Fitting a Minibinder to a CcdB Family Protein

A surface that mixes exposed strand backbone, nonpolar patches and charged side chains poses several chemical problems at once. A binder has to supply hydrogen bond partners, cover the nonpolar groups and accommodate the charges, all from a single fold. The site considered here belonged to a CcdB family protein from Yersiniaceae, and the binder was an 81-residue minibinder.

Target sequence: MLTTRLVIPLFPIRKIRAQPPERLCPVIDVCGDRFVVMTHEMASIRRSLLGDVAGNASSDRGRIKNAIDFLINSF

Starting binder sequence: SNLGALTSGKYLEVGGGEVDQEKILETIVKKLPKKQLIKHLEFIIEHAKTAAAEMAKSEEEKKLWEKKVKIRKKVLKKAKQ

Modelled complex:
């Protein structure tokens, strides 16, 4: 079994001009910087190809889970 | 499909499994009311443009983001009709 992980990219809010759609793209704080969770860019990737992995996002777990469930469990 | 773009930034790890990104876009179109869909599409178009211009590290990666822009613009035009 290969080590593939399901990941969601984070994008710095400072680089975005439009208001993020909060339900599907929640804004979280990671190490003092604010990031948009780009849930629509969720992908499976080999772990060896990952760049920086954000720390624990447990305080935002509910919002992130709700966004994921909206996109995946609607089939 | 966008492995290069994924390796250039920060990520949340959310588990194991597979995902079909074309089905994600279809789901967004099916489930969001028209006004929310238009806002979401505009947002992800601007993100893909920024990724192509500022995050891509290769011509191949830039072309992948530009293709996403083209597809998402077509979906947006249809949603506004």

All structures and outcomes were computed rather than measured, with each effect judged by comparing predicted interfaces. Every trial changed the running best, which was replaced only when a variant improved on it.

In the first trial, the predicted binding call for Lys31Val with Thr50Met was a loss. Lys31, in the binder's first helix, had hydrogen bonded to the backbone of target Phe70 and rested against Phe70 and Ser74. Valine, short and without a side-chain donor, kept only the packing against Phe70. In the second helix, Met50 retained target Phe11 and also reached Lys15 and Ile16. The lost lysine contacts may have outweighed that extra reach, although the two effects could not be separated. The starting design was kept.

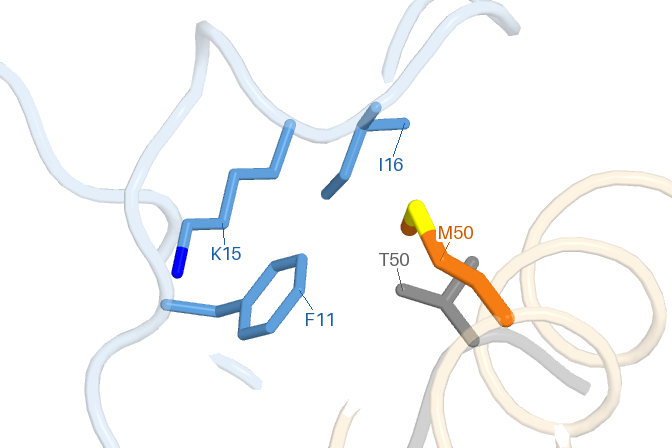
Thr50Met is shown with the old side chain in gray, the new one in orange, and target Phe11, Lys15 and Ile16 in blue. The close-ups each come from a single predicted structure, whose polar contacts are dashed; some don't hold up in repeat predictions, and the text doesn't count them.

As a result of Glu54Asp in the second trial, predicted affinity was neither gained nor lost. Glu54, in the second helix, had only grazed target Lys15, and the shorter aspartate had no lasting contact with the target. So marginal an interaction apparently contributed little. The change was not kept.

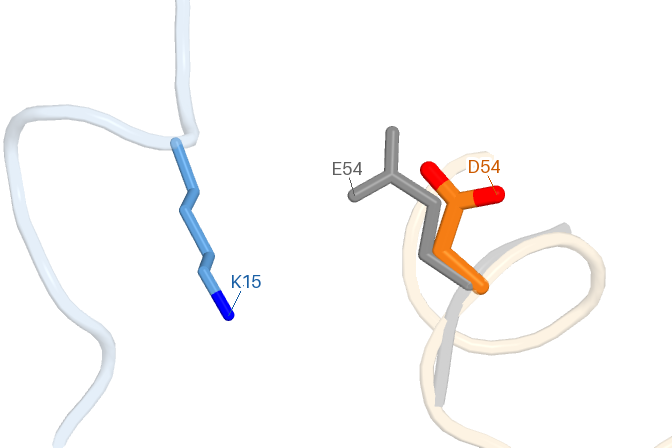
Glu54Asp is shown with target Lys15.

The third trial evaluated Glu13Asn, and the variant was predicted to bind about as tightly as the running best. On the binder's second strand, Glu13 had formed salt bridges with target Arg5 and Arg47. Neutral asparagine merely brushed Arg5, Leu6, Val7 and Leu50. Salt bridges often yield little net benefit because both charges must give up water, which may explain the tolerance. Glu13 stayed.

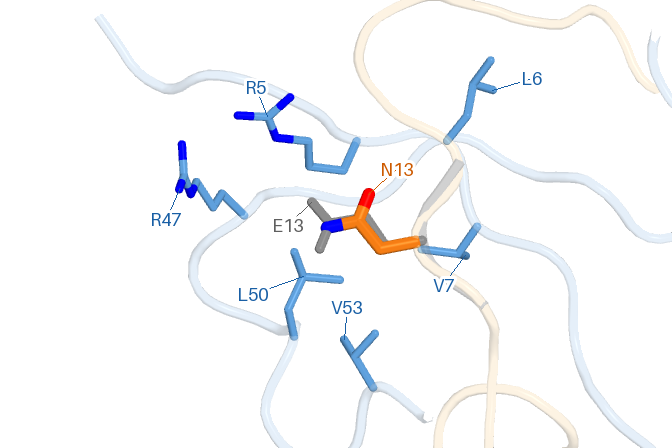
Glu13Asn is shown among target Arg5, Leu6, Val7, Arg47 and Leu50.

For Glu13Tyr with His47Arg, the fourth trial, the computed verdict was a loss of binding. Tyr13 exchanged the salt bridges for packing against target Arg5, Leu50 and Val53. In the second helix, Arg47 kept the histidine's contacts with target Phe11 and Met38 and turned its contact with Glu41 into a salt bridge. The binder's strands gained contacts, but its Phe43, Thr50 and Trp65 parted from target Val36, Phe11 and Glu41, respectively. The long arginine may have disturbed its neighbors, though neither change could be blamed alone. Both were discarded.

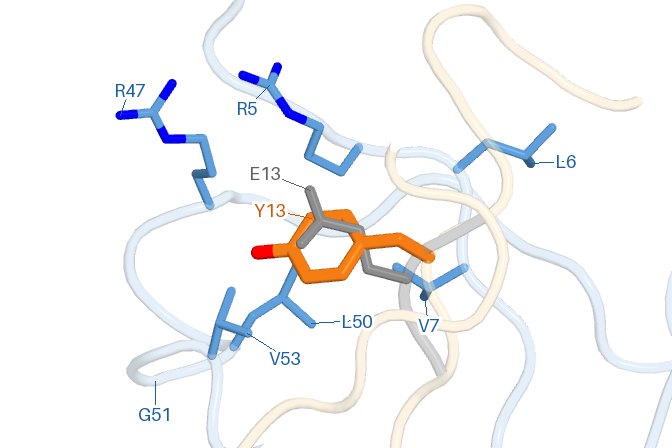
Glu13Tyr is shown with target Arg5, Arg47, Leu50, Val53 and nearby residues.

With Lys31Asn and Trp65Arg in the fifth trial, predicted affinity fell sharply. Lys31 had bonded to the backbone of target Phe70, while Trp65, in the third helix, had lain against target Glu41. The variant could not be placed reliably on the target, so its contacts offered no explanation. Introducing a positive charge where it might meet Glu41 was evidently no guarantee of improvement, and the pair was dropped.

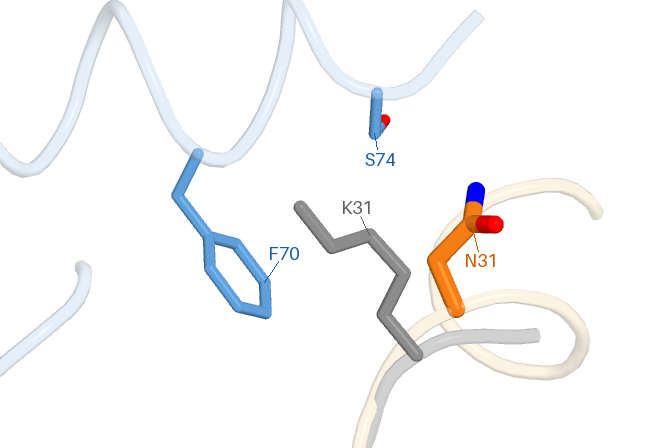
Lys31Asn is shown near target Phe70 and Ser74, with the variant superimposed on the earlier design's pose.

The sixth trial evaluated Thr7Ile with His47Gln, and the result was a tighter predicted binder than the running best. Thr7, on the first strand, had scarcely reached target Gly51. Ile7 settled against target Leu10, Val30, Gly55, Asn56 and Ala57, and its backbone hydrogen bonded to those of Ala54 and Gly55. Isoleucine is nonpolar and favors strands, which plausibly suited both kinds of contact.

Gln47 kept target Phe11 and Met38, traded packing against Glu41 for Ile16, and hydrogen bonded to target His40. Elsewhere, binder Glu54 formed a salt bridge with target Lys15. Either change or both could have produced the gain, and they were carried forward together in the new running best.

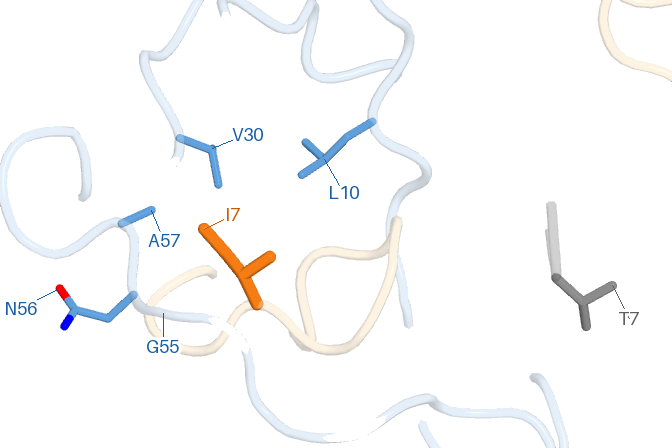
Thr7Ile is shown with target Leu10, Val30, Gly55, Asn56 and Ala57, with the old binder superimposed on the new pose.

The predicted binding call for Val19Asn with Thr27Ile, in the seventh trial, was a large loss. Val19, in the loop before the first helix, had nestled against target Leu6, Met42 and Ala43, and Thr27, within that helix, had touched target Leu71. No dependable arrangement of the new complex emerged. Placing a polar amide among nonpolar groups was a plausible cause, but a cost from Ile27 could not be excluded. Neither change was kept.

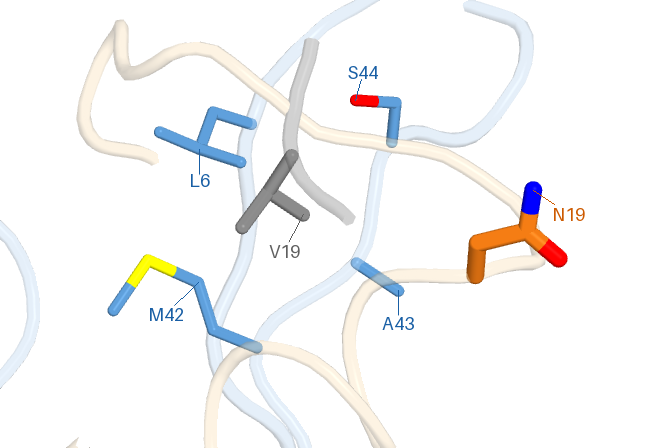
Val19Asn is shown near target Leu6, Met42, Ala43 and Ser44, with the variant overlaid on the earlier design's pose.

As a result of Ala5Lys and Lys68Glu in the eighth trial, much predicted affinity was lost. Ala5, in the binder's opening loop, had shared a backbone hydrogen bond with target Ala57, whereas Lys5 only skimmed Gly55. Nearby, binder Ile7 lost its backbone bonds and its contact with target Val30. In the third helix, the charge reversal removed the salt bridge from Lys68 to target Glu41, and Glu68 found no stable partner. Disruption of either region could have accounted for the result, and the variant was set aside.

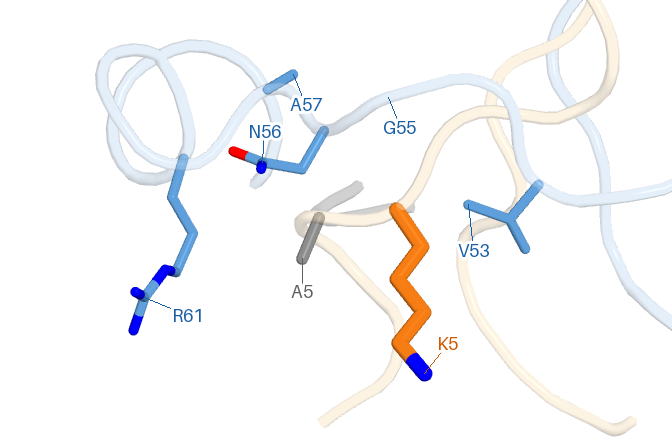
Ala5Lys is shown with target Val53, Gly55, Asn56, Ala57 and Arg61.

Glu46Asp was the subject of the ninth trial, and its modelled binding was about as tight as that of the running best. This second-helix position lay at the rim of the interface, where glutamate had glanced off target Ile16 and aspartate lightly touched Arg17 and Ala18. Binder Gln47 picked up a contact with target Glu41, to no evident benefit. Glu46 remained.

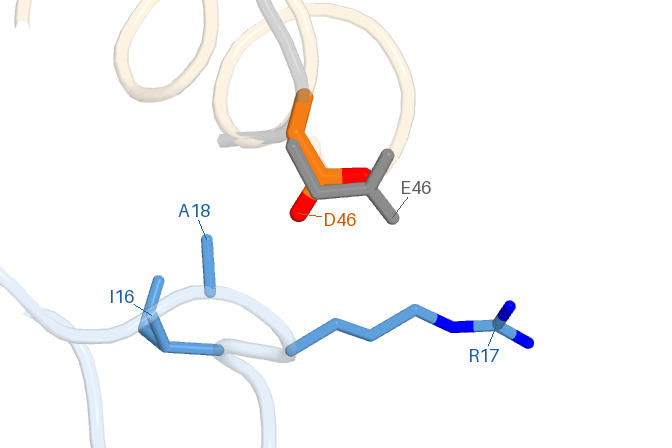
Glu46Asp is shown beside target Ile16, Arg17 and Ala18.

In the tenth trial, the call for Glu46Asp with Thr50Ile was essentially no change in predicted binding. Asp46 now made a salt bridge with target Arg17, and Ile50 added target Ile16 to the threonine's contacts with Phe11 and Lys15. Additional contacts along this edge thus did not amount to a better design, and neither change was adopted.

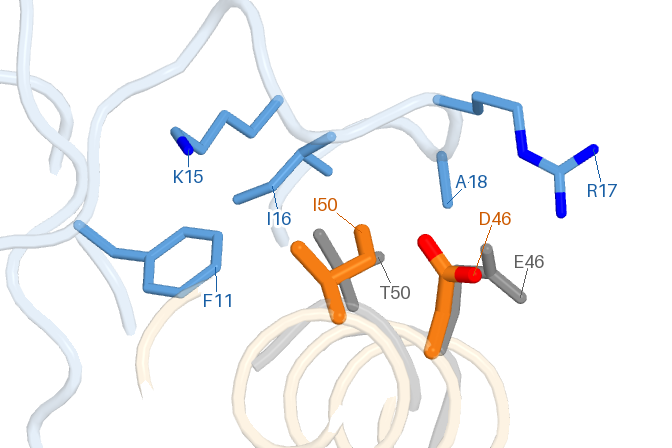
Thr50Ile and Glu46Asp are shown with target Phe11, Lys15, Ile16, Arg17 and Ala18.

Following Ser8Ala and Trp65Lys in the eleventh trial, expected affinity dropped steeply. Ser8, on the first strand, had touched target Leu50, and Trp65 had rested on target Glu41. The variant had no trustworthy placement and was discarded. As in the fifth trial, a flexible cation had replaced the broad indole ring. This suggested that Trp65 supported the interface or the binder's own fold, although a second change was present each time.

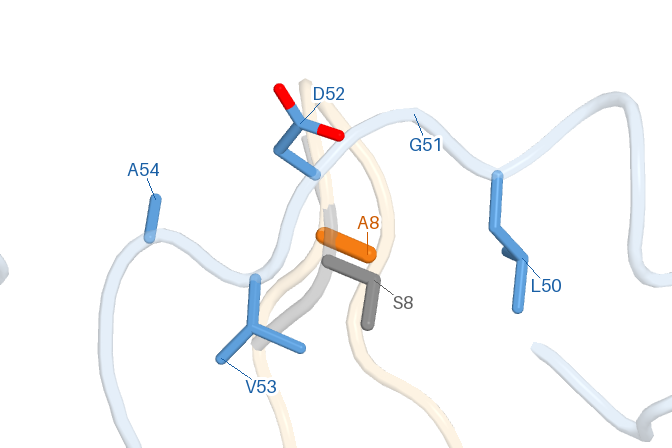
Ser8Ala is shown beside target Leu50 through Ala54, with the variant superimposed on the earlier design's pose.

The twelfth trial examined Phe43Ile, which gave a looser predicted binder than the running best. From the second helix, Phe43 had spread across target Ile16, the loop from Ala18 to Pro21, Cys25, Val36 and Met38. Isoleucine reached only Ala18 and Pro20, and binder Gln47 also lost target Phe11. Since both side chains are hydrophobic, this single change pointed to the size and flat shape of the ring as the useful features. Phe43 was retained.

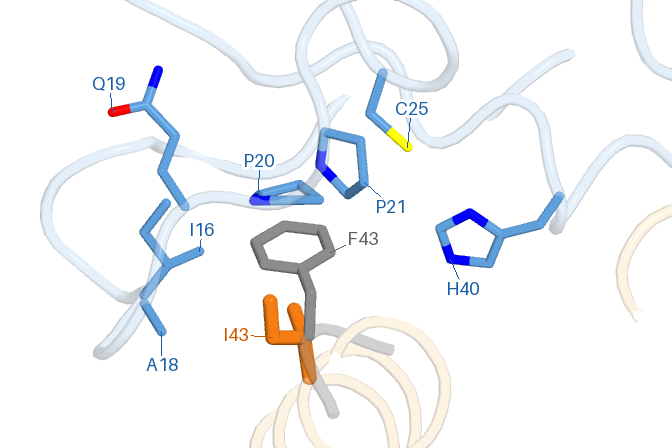
Phe43Ile is shown with target Ile16, Ala18 through Pro21, Cys25 and His40.

The predicted binding call for His40Phe, in the thirteenth trial, was a gain. The binder's His40, in the second helix, had lain against target Pro21 and Leu24. Phenylalanine kept both and also met the target's own His40. A nonpolar ring probably suited the proline and leucine better than polar imidazole had. Farther along the helix, Gln47 gained packing and a hydrogen bond with target Glu41, while Ala51 replaced Thr50 against target Phe11. This variant became the running best.

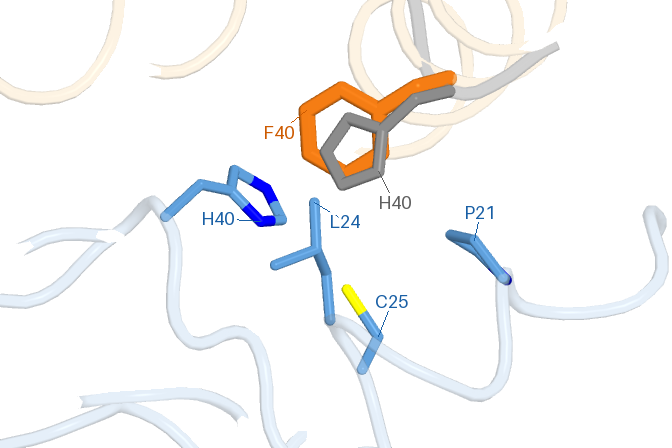
The binder's His40Phe is shown with target Pro21, Leu24, Cys25 and His40.

As a result of Glu18Leu and Arg72Asn in the fourteenth trial, computed affinity was greatly reduced. At loop position 18, the old and new side chains both made only faint contact with the target. Arg72, in the third helix, had formed a salt bridge with target Glu41, which the short, neutral asparagine could not replace. Binder Gln21 also lost its hydrogen bond to the Glu41 backbone, Gln47 its bond to target His40, and Phe40 its contact with target Pro21. Removal of the arginine seemed the likelier cause, though it was not tested alone. Both changes were rejected.

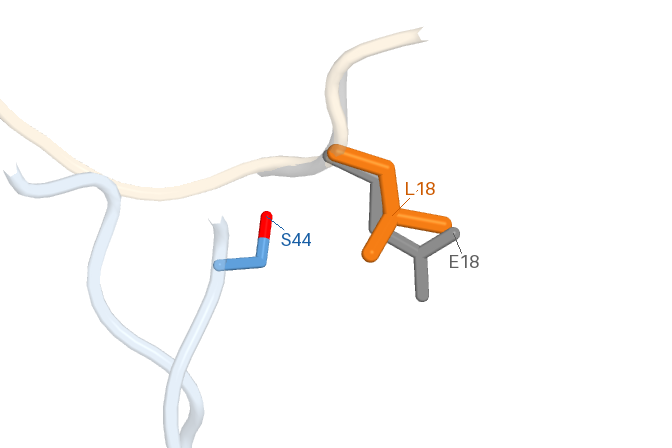
Glu18Leu is shown near target Ser44.

The fifteenth trial evaluated Lys31Val with Glu54Trp, and the variant was expected to bind more loosely than the running best. Lys31 had hydrogen bonded to the backbones of target Phe70 and Ser74 and leaned on Phe70 and Phe75, while valine again only packed against Phe70. Trp54 gave up the salt bridge to target Lys15 for a passing touch. Both variants containing Val31 had now fared worse, which implicated the loss of lysine without proving it responsible. The running best stood.

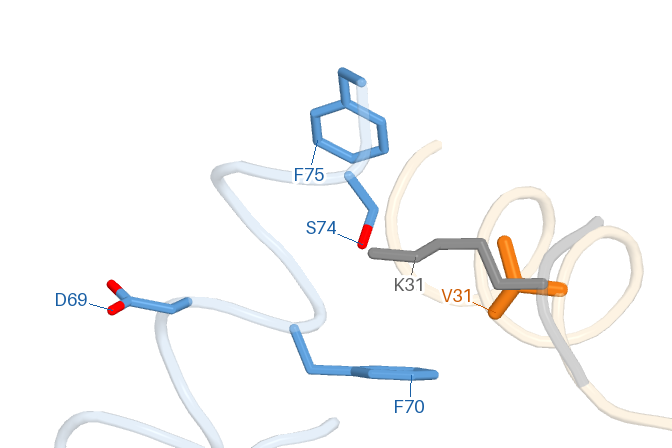
Lys31Val is shown with target Asp69, Phe70, Ser74 and Phe75.

For Phe43His, the sixteenth trial, the modelled verdict was a loss of binding. Histidine lay against target Ala18, Gln19 and Pro20 but lacked the phenylalanine's contacts with Ile16, Pro21 and Met38. Binder Gln47 lost target Phe11 and its hydrogen bond to Glu41. Taken with the isoleucine result, this suggested that the site called for a side chain both broad and nonpolar. Phe43 was again retained.

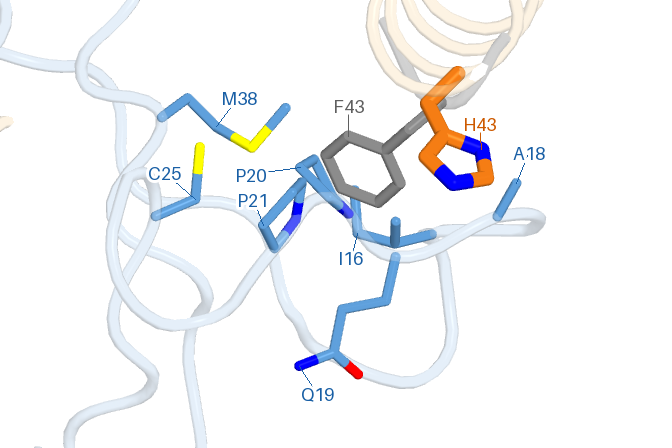
Phe43His is shown with target Ile16, Ala18 through Pro21, Cys25 and Met38.

With Lys35Glu in the seventeenth trial, predicted affinity stayed about level. Neither side chain at this second-helix position had any persistent contact with the target, which probably explained why even a charge reversal was tolerated. The change was not carried forward.

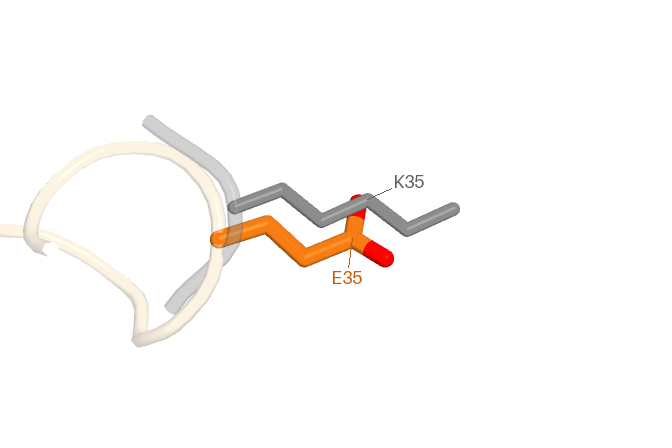
Lys35Glu is shown with no target residue near enough to be drawn.

The best design overall was the one from the thirteenth trial, carrying Thr7Ile, His40Phe and His47Gln. It was predicted to bind far better than the starting design, and its interface was modelled with confidence.

Final binder sequence: SNLGALISGKYLEVGGGEVDQEKILETIVKKLPKKQLIKFLEFIIEQAKTAAAEMAKSEEEKKLWEKKVKIRKKVLKKAKQ

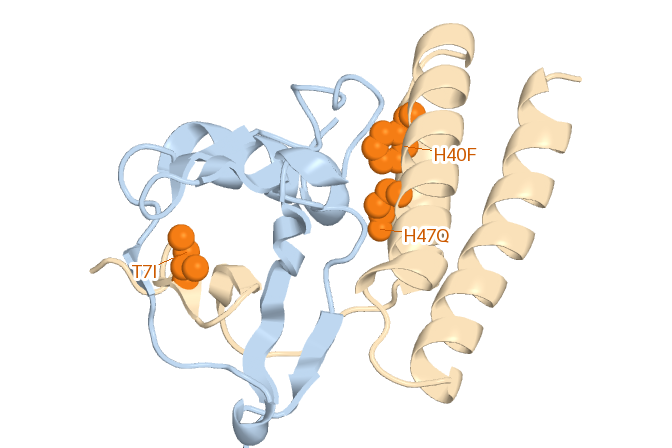
The final complex is shown with the target in pale blue, the binder in pale orange, and the side chains that differ from the start as orange spheres.

For this target, the predictions favored backbone pairing supported by nonpolar side chains. Binder Ile7, introduced together with Gln47, bonded to target Ala54 and Gly55 while covering Leu10 and Val30. Binder Tyr11, Leu12 and Val14, which were never varied, continued the packing along the target's strand, and Val19 covered target Leu6 and Met42. The clearest preferences, each isolated by single changes, were for phenylalanine at binder positions 40 and 43, around target Pro21. Paired changes gave less direct support for Gln47, Trp65, Lys68 and Arg72 around target Glu41, and for a long hydrogen bond donor at position 31 near target Phe70.

The predictions disfavored a smaller or more polar side chain at binder position 43 and, less certainly, a polar one at 19, a short one at 31, lysine at 5, replacement of Trp65, or removal of the positive charges facing target Glu41. They were largely indifferent to the single changes tried at positions 13, 35, 46 and 54.